# Mutating a minibinder against riboflavin kinase

The target was riboflavin kinase from an unclassified member of Candidatus Micrarchaeota.

Target sequence: MDEILLLLLSKRAHKEPLHATTRALAAELGISQQSFSRKAIGLVSCGYIKREGGAYLLTKKAIEEAKSLQKALSDSLFGGARLDFGGRVVRGLGQGKKFLSIPKYKKGVEKELGFSPFPGTLNVNIPPEEIELRLRLKSKNPIIIKGFVQKGKTYGPILAYPALIGECIRGAVIFPDRSVHGLSVMELIAPMDIKKKLRIRDGDSISFSVECEGC

Starting binder sequence: SDAHYAQAEILKKYVKKYREGKKLKLTKKQVKLVSKIIDFFIILHKVLNDDDKEIEELANKIKEEFIKLAR

Predicted complex (target, then binder):
Amino acid sequence: MDEILLLLLSKRAHKEPLHATTRALAAELGISQQSFSRKAIGLVSCGYIKREGGAYLLTKKAIEEAKSLQKALSDSLFGGARLDFGGRVVRGLGQGKKFLSIPKYKKGVEKELGFSPFPGTLNVNIPPEEIELRLRLKSKNPIIIKGFVQKGKTYGPILAYPALIGECIRGAVIFPDRSVHGLSVMELIAPMDIKKKLRIRDGDSISFSVECEGC
Amino acid sequence: SDAHYAQAEILKKYVKKYREGKKLKLTKKQVKLVSKIIDFFIILHKVLNDDDKEIEELANKIKEEFIKLAR
Repeated sequence: MDEILLLLLSKRAHKEPLHATTRALAAELGISQQSFSRKAIGLVSCGYIKREGGAYLLTKKAIEEAKSLQKALSDSLFGGARLDFGGRVVRGLGQGKKFLSIPKYKKGVEKELGFSPFPGTLNVNIPPEEIELRLRLKSKNPIIIKGFVQKGKTYGPILAYPALIGECIRGAVIFPDRSVHGLSVMELIAPMDIKKKLRIRDGDSISFSVECEGC
Repeated sequence: SDAHYAQAEILKKYVKKYREGKKLKLTKKQVKLVSKIIDFFIILHKVLNDDDKEIEELANKIKEEFIKLAR
């Protein structure tokens, strides 16, 4: 979370417009007024800050990010079964689009996960130190999207874990019965195109988190 | 933003070990780091939750337990 957002939050700019001067705010952070203004313009463009009559106001987007951070610290203090992953987006082979377009899988996702999936997976290459976390996750009780038989073909079950993707997208990590990926690639589904929503492309960094009991 | 989530992971490790009843050996530096992370939570919670004193008091009790572990 950006230091400017934390400063504005500490001054309650999420509850009412903050009429502090840009110079005073920059001084509190130990940066130049020009540097503060440049960063604040970026935060306005990204939808974290509104400027109203020269005042600073935090948006709903900024408040939700702050609440997510507070939840992570609370879970650490008081308990929680959260696994946090980070990695880089990699190009998929199109298999996610193919099977998520099948009506019975799509309906299974809707029933068990509560959203209509975008036809495709986002593939994330995780660093070696996170492979143990993946194995811990896969060893826990998943949501099971049932397999089926249709026109003489068998379609295997999909294991799913609800996930928060990029701090703002409620989707899932999936483990399809017939994955073509190695252990370092994790597959994400969501109700929309994740790349478009987060304005990211192949090679960019992404984070996601999974809550699981007993992790 | 990643630096702040890294702080949550650090806190999680120490609290998990403490609650598992394992014997913790903490340096003064480690206790100071953990205490700062708990203080950051208290500030963030206070601002977002309109001065919820019960959660602040519980967090401070945990912080005091870690301070007692310093050598």

All structures and binding effects here were predicted rather than measured, and they may be mistaken.

## The end of the second helix

Trial 1, L48H, underperformed the starting design in silico. Near the end of the binder's second helix, leucine had rested against target L9, A66, K67 and Q70, whereas histidine kept only K67 and Q70. A polar ring probably suited the nonpolar part of this patch less well, although contacts also shifted elsewhere. The starting design remained the parent sequence, the best so far and the basis for the next mutation.

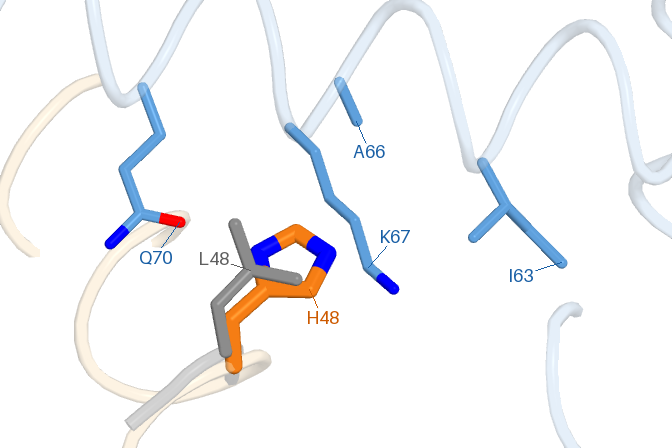
L48H beside target A66, K67 and Q70, with the old binder laid onto the new pose, the old side chain gray, the new one orange and target residues blue. Dashes in these pictures mark polar contacts in a single prediction; the text counts only contacts that most of the models share.

In trial 2, the neighboring mutation V47A was computed to be favorable. Like valine, alanine touched target L9 and made a backbone hydrogen bond to target H14, so neither interaction needed the branched side chain. Elsewhere, binder I43 reached target L6, binder L48 lost target L9, and binder Y5 lost its hydrogen bond to the target L69 backbone. These exchanges did not clearly explain the gain. V47A entered the parent sequence.

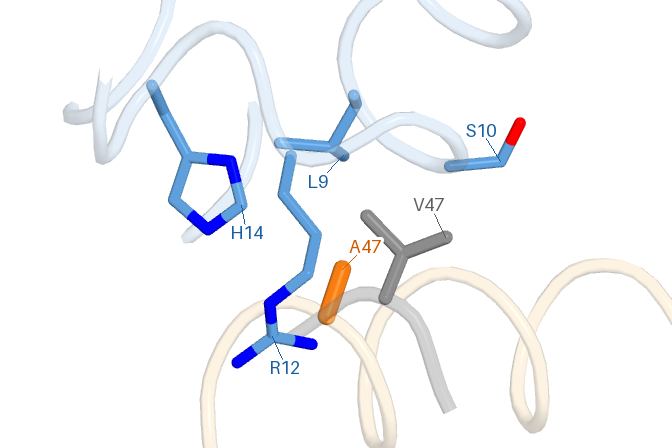
V47A with target L9, S10, R12 and H14.

## The first helix and target S76

The calculation strongly disfavored L11D in trial 3. On the binder's first helix, leucine had lain against target S76 and L77. With aspartate, the binder could not be placed reliably, so there were no new contacts to interpret. A likely cause was the cost of stripping water from a carboxylate beside a hydrophobic residue. The mutation was dropped.

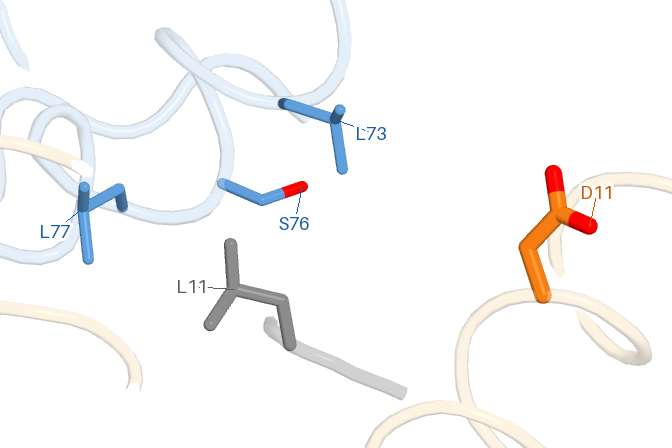
L11D laid onto the earlier design's pose, near target L73, S76 and L77.

L11F, in trial 4, performed about as well as the parent sequence in silico. Phenylalanine preserved the contacts with target S76 and L77 and extended to L73, while binder A8 and K12 lost their contacts with target S76 and binder R19 gained a hydrogen bond to its backbone. Taken with the aspartate result, this suggested that hydrophobic character mattered more here than exact shape. Leucine stayed.

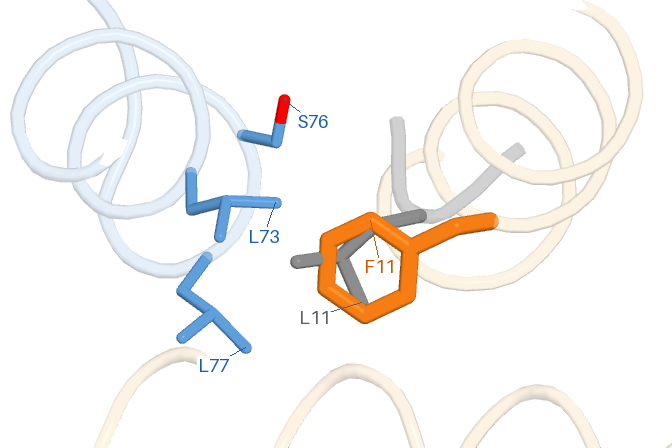
L11F against target L73, S76 and L77, with the old binder laid onto the new pose.

Trial 5 introduced K12L, which was computed to be neutral. Leucine leaned on target S76 as lysine had, and farther along the helix binder H4 lost its hydrogen bond to the target M1 backbone. The positive charge at position 12 therefore seemed dispensable, but the parent sequence kept its lysine.

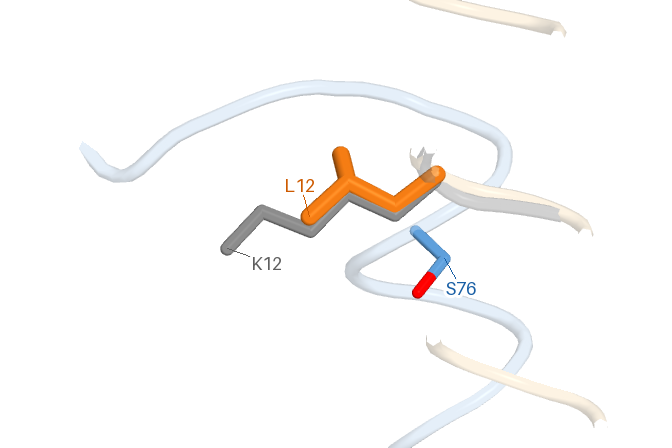
K12L next to target S76, with the old binder superimposed on the new pose.

The calculation neither favored nor disfavored A8N in trial 6. Alanine had touched target A72 and L73 and used its backbone to hydrogen-bond with target S76. Asparagine retained those partners and added a hydrogen bond to the target A72 backbone. An amide gives up bonds to water when it enters an interface, which may have canceled the benefit. A8N was not carried forward.

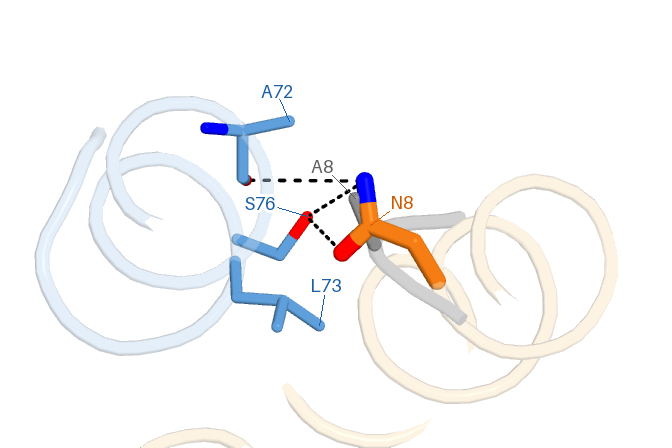
A8N among target A72, L73 and S76.

## The middle of the second helix

F40L outperformed the parent sequence in silico in trial 7. Phenylalanine had met a cluster of target leucines, L6, L69 and L73. The smaller leucine held L6 and L73 but no longer reached L69, and binder I43 lost its contact with target L6. A flexible aliphatic side chain may have fitted this cluster more comfortably than a rigid ring, though the contacts alone did not account for the improvement. The parent sequence became V47A+F40L.

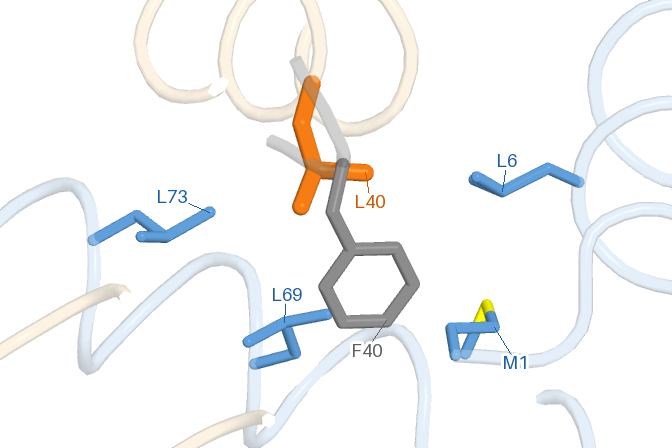
F40L facing target M1, L6, L69 and L73.

## Polar positions along the first helix

Trial 8, K12R, made no appreciable difference to the calculation. Arginine preserved both the positive charge and the contact with target S76, and its guanidinium group found no additional partner. Meanwhile, binder H4 left target M1 and formed a hydrogen bond with target E65. The mutation was set aside.

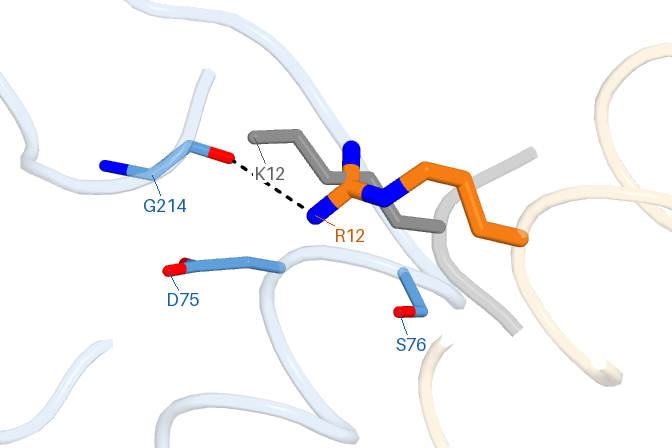
K12R with target D75, S76 and G214.

In trial 9, H4D came out level with the parent sequence in silico. Near the binder's amino terminus, aspartate reproduced what histidine had done, hydrogen-bonding to the target M1 backbone and touching target M1 and L69. The same residue that had been so costly at binder position 11 was thus tolerated where it had a polar partner. Histidine was retained.

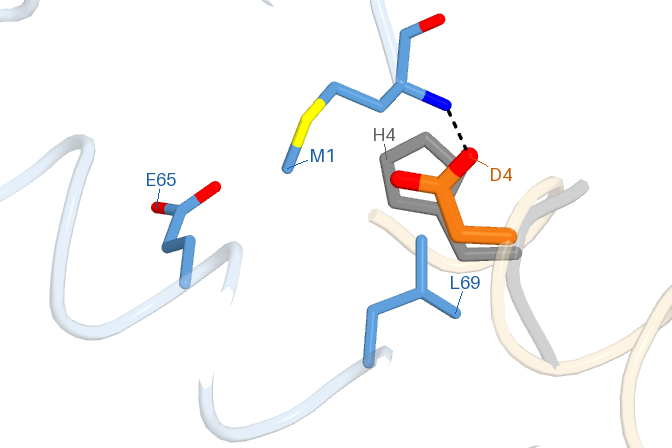
H4D near target M1, E65 and L69.

K12Y was computed to have little effect in trial 10, and it was not adopted. Despite its large ring, tyrosine simply touched target S76, as lysine had. Charged, aliphatic and aromatic side chains had now behaved alike here, suggesting that this contact demanded little chemically.

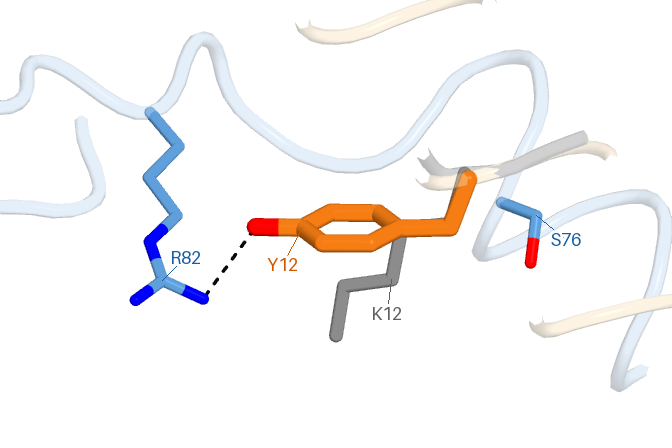
K12Y beside target S76 and R82, with the old binder laid onto the new pose.

The calculation was indifferent to R19K in trial 11. Arginine had hydrogen-bonded to the backbones of target L77 and G79 and rested against F78. Lysine lost these interactions while remaining close to the like charge of target R136. The contacts did not explain why this cost so little; perhaps water readily replaced the hydrogen bonds. Arginine stayed in the parent sequence.

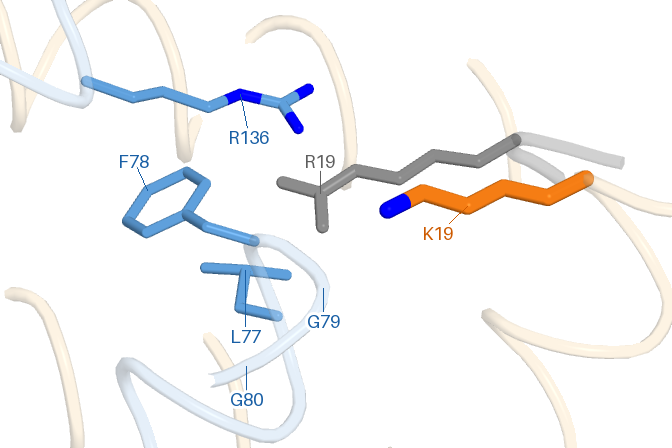
R19K with target L77, F78, G79 and R136.

## The margins near target Q70 and L73

Trial 12 tested N49E, which was computed to be neutral. In the loop between the binder's second and third helices, asparagine had only grazed target Q70, and glutamate did the same. The added charge apparently had little to interact with, and it was not kept.

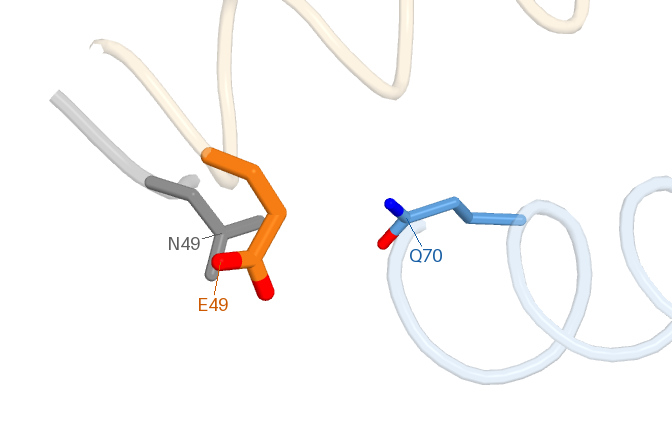
N49E near target Q70.

I37V, in trial 13, roughly matched the parent sequence in silico. On the second helix, both side chains lay at the very limit of contact with target L73, so removing a methyl group presumably sacrificed little. On the first helix, binder Y5 engaged target L69, and binder A8 traded target A72 for L73. Isoleucine remained.

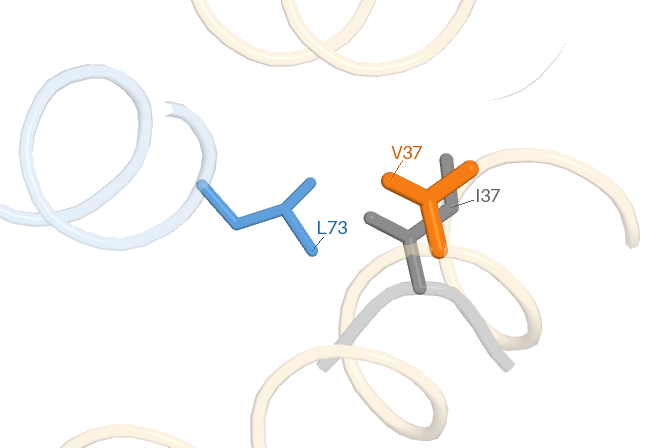
I37V beside target L73.

## The third helix and target F78

In trial 14, L58I was neither favored nor disfavored by the calculation. Leucine on the binder's third helix had contacted target F78, L135 and R136, and isoleucine lost only R136. Keeping the hydrophobic partners appeared sufficient despite the different branching. The parent sequence was unchanged.

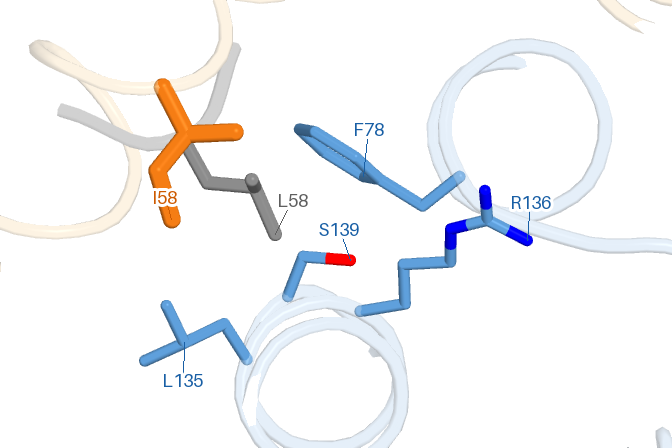
L58I among target F78, L135, R136 and S139.

E54D left the computed result essentially where it was in trial 15. Glutamate had formed a salt bridge with target K138, whereas the shorter aspartate made no lasting contact with the target. Salt bridges exposed to water often contribute little, which may have been the case here. Glutamate was kept.

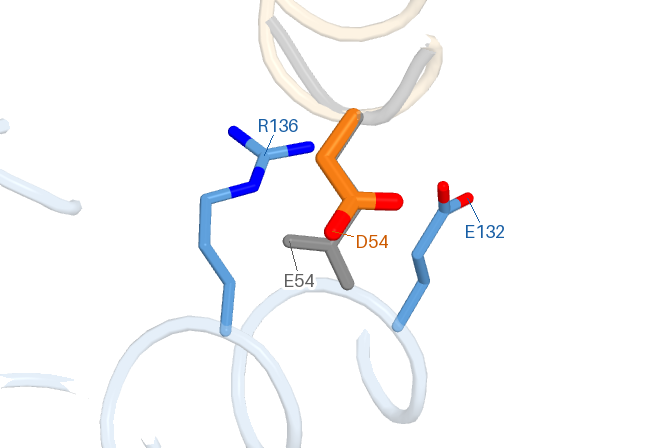
E54D with target E132 and R136, the old binder superimposed on the new pose.

Trial 16, I55E, performed on a par with the parent sequence in silico. Isoleucine had touched target F78 and S139, while glutamate retained only F78. Its methylene groups may have supplied that contact while the carboxylate stayed in water. The mutation was not carried forward.

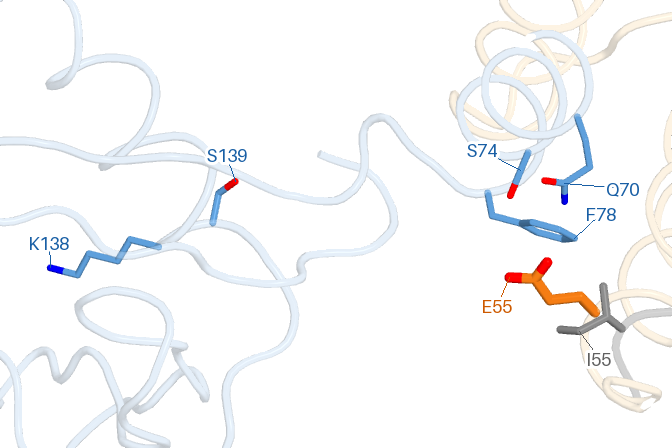
I55E near target S74, F78, K138 and S139.

## The second helix between target L6 and Q70

L44F was computed to be unfavorable in trial 17. Leucine had nestled among target L6, A66, L69 and Q70. Phenylalanine kept all of these and also reached target M1, L9 and L73, but binder F41 lost its contact with target Q70. The ring may have crowded the site, so that touching more of the target came with a poorer fit. Leucine stayed.

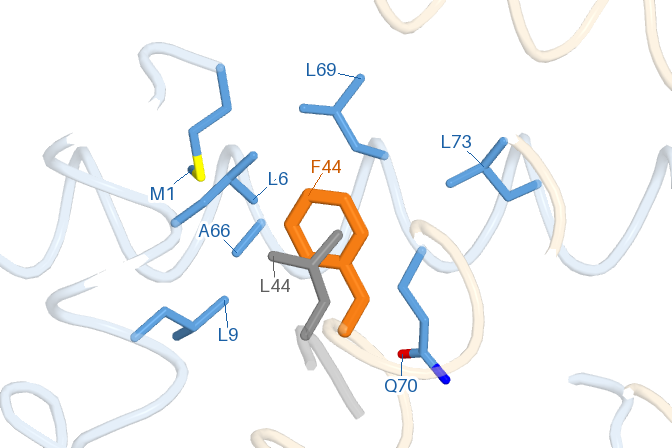
L44F surrounded by target M1, L6, L9, A66, L69, Q70 and L73.

In trial 18, L44N underperformed the parent sequence in silico by a wide margin. Asparagine, close to leucine in size but polar, lost target L6, A66 and L69 and kept only Q70. Together with the phenylalanine result, this implied that the site selected for both hydrophobicity and moderate size. The mutation was discarded.

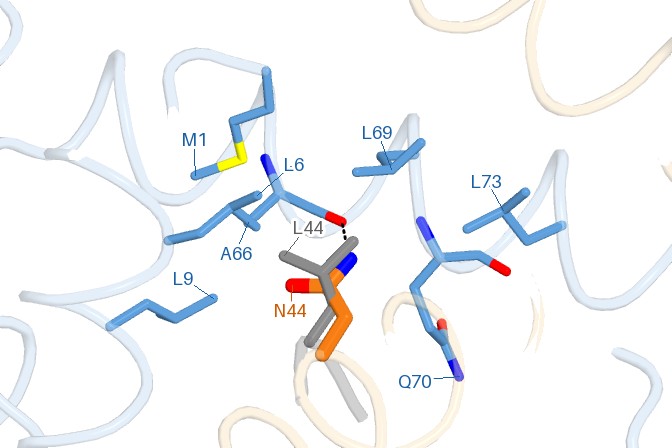
L44N with target L6, A66, L69 and Q70.

## The interface as a whole

The best design was V47A+F40L, which far outperformed the starting design in silico and had a confidently predicted interface.

Final binder sequence: SDAHYAQAEILKKYVKKYREGKKLKLTKKQVKLVSKIIDLFIILHKALNDDDKEIEELANKIKEEFIKLAR

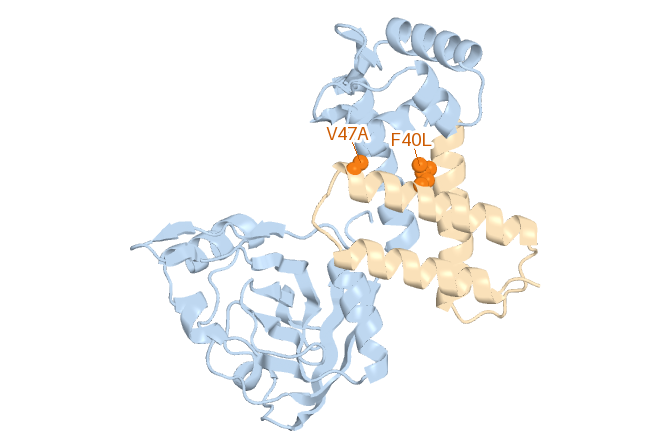
The final complex, with the target pale blue, the binder pale orange and the side chains changed by V47A+F40L as orange spheres.

The predictions favored a binder that covered the target's hydrophobic helical surface, from L6 and L9 across to L73, L77 and F78, with nonpolar side chains of suitable size. On the binder's second helix, that meant leucine at positions 40, 44 and 48 and a small alanine at 47. On the first helix, position 11 accepted leucine or phenylalanine. Binder F41 spanned the target surface from Q70 to F78, and binder V15, I38 and I62 gathered around target L77, but these were never mutated, so their importance rested on the modelled structure alone.

The calculation was more permissive at binder positions 4, 8, 12, 19, 37, 49, 54, 55 and 58, at least for the mutations tried. Adding a hydrogen bond or removing a salt bridge there hardly changed predicted binding.

The choices to avoid, according to the predictions, were above all aspartate at binder position 11 and asparagine at 44, followed by histidine at 48 and the bulk of phenylalanine at 44. Both favorable mutations made a nonpolar side chain smaller while keeping it nonpolar, which suggested that this target rewarded a comfortable hydrophobic fit more than additional contacts.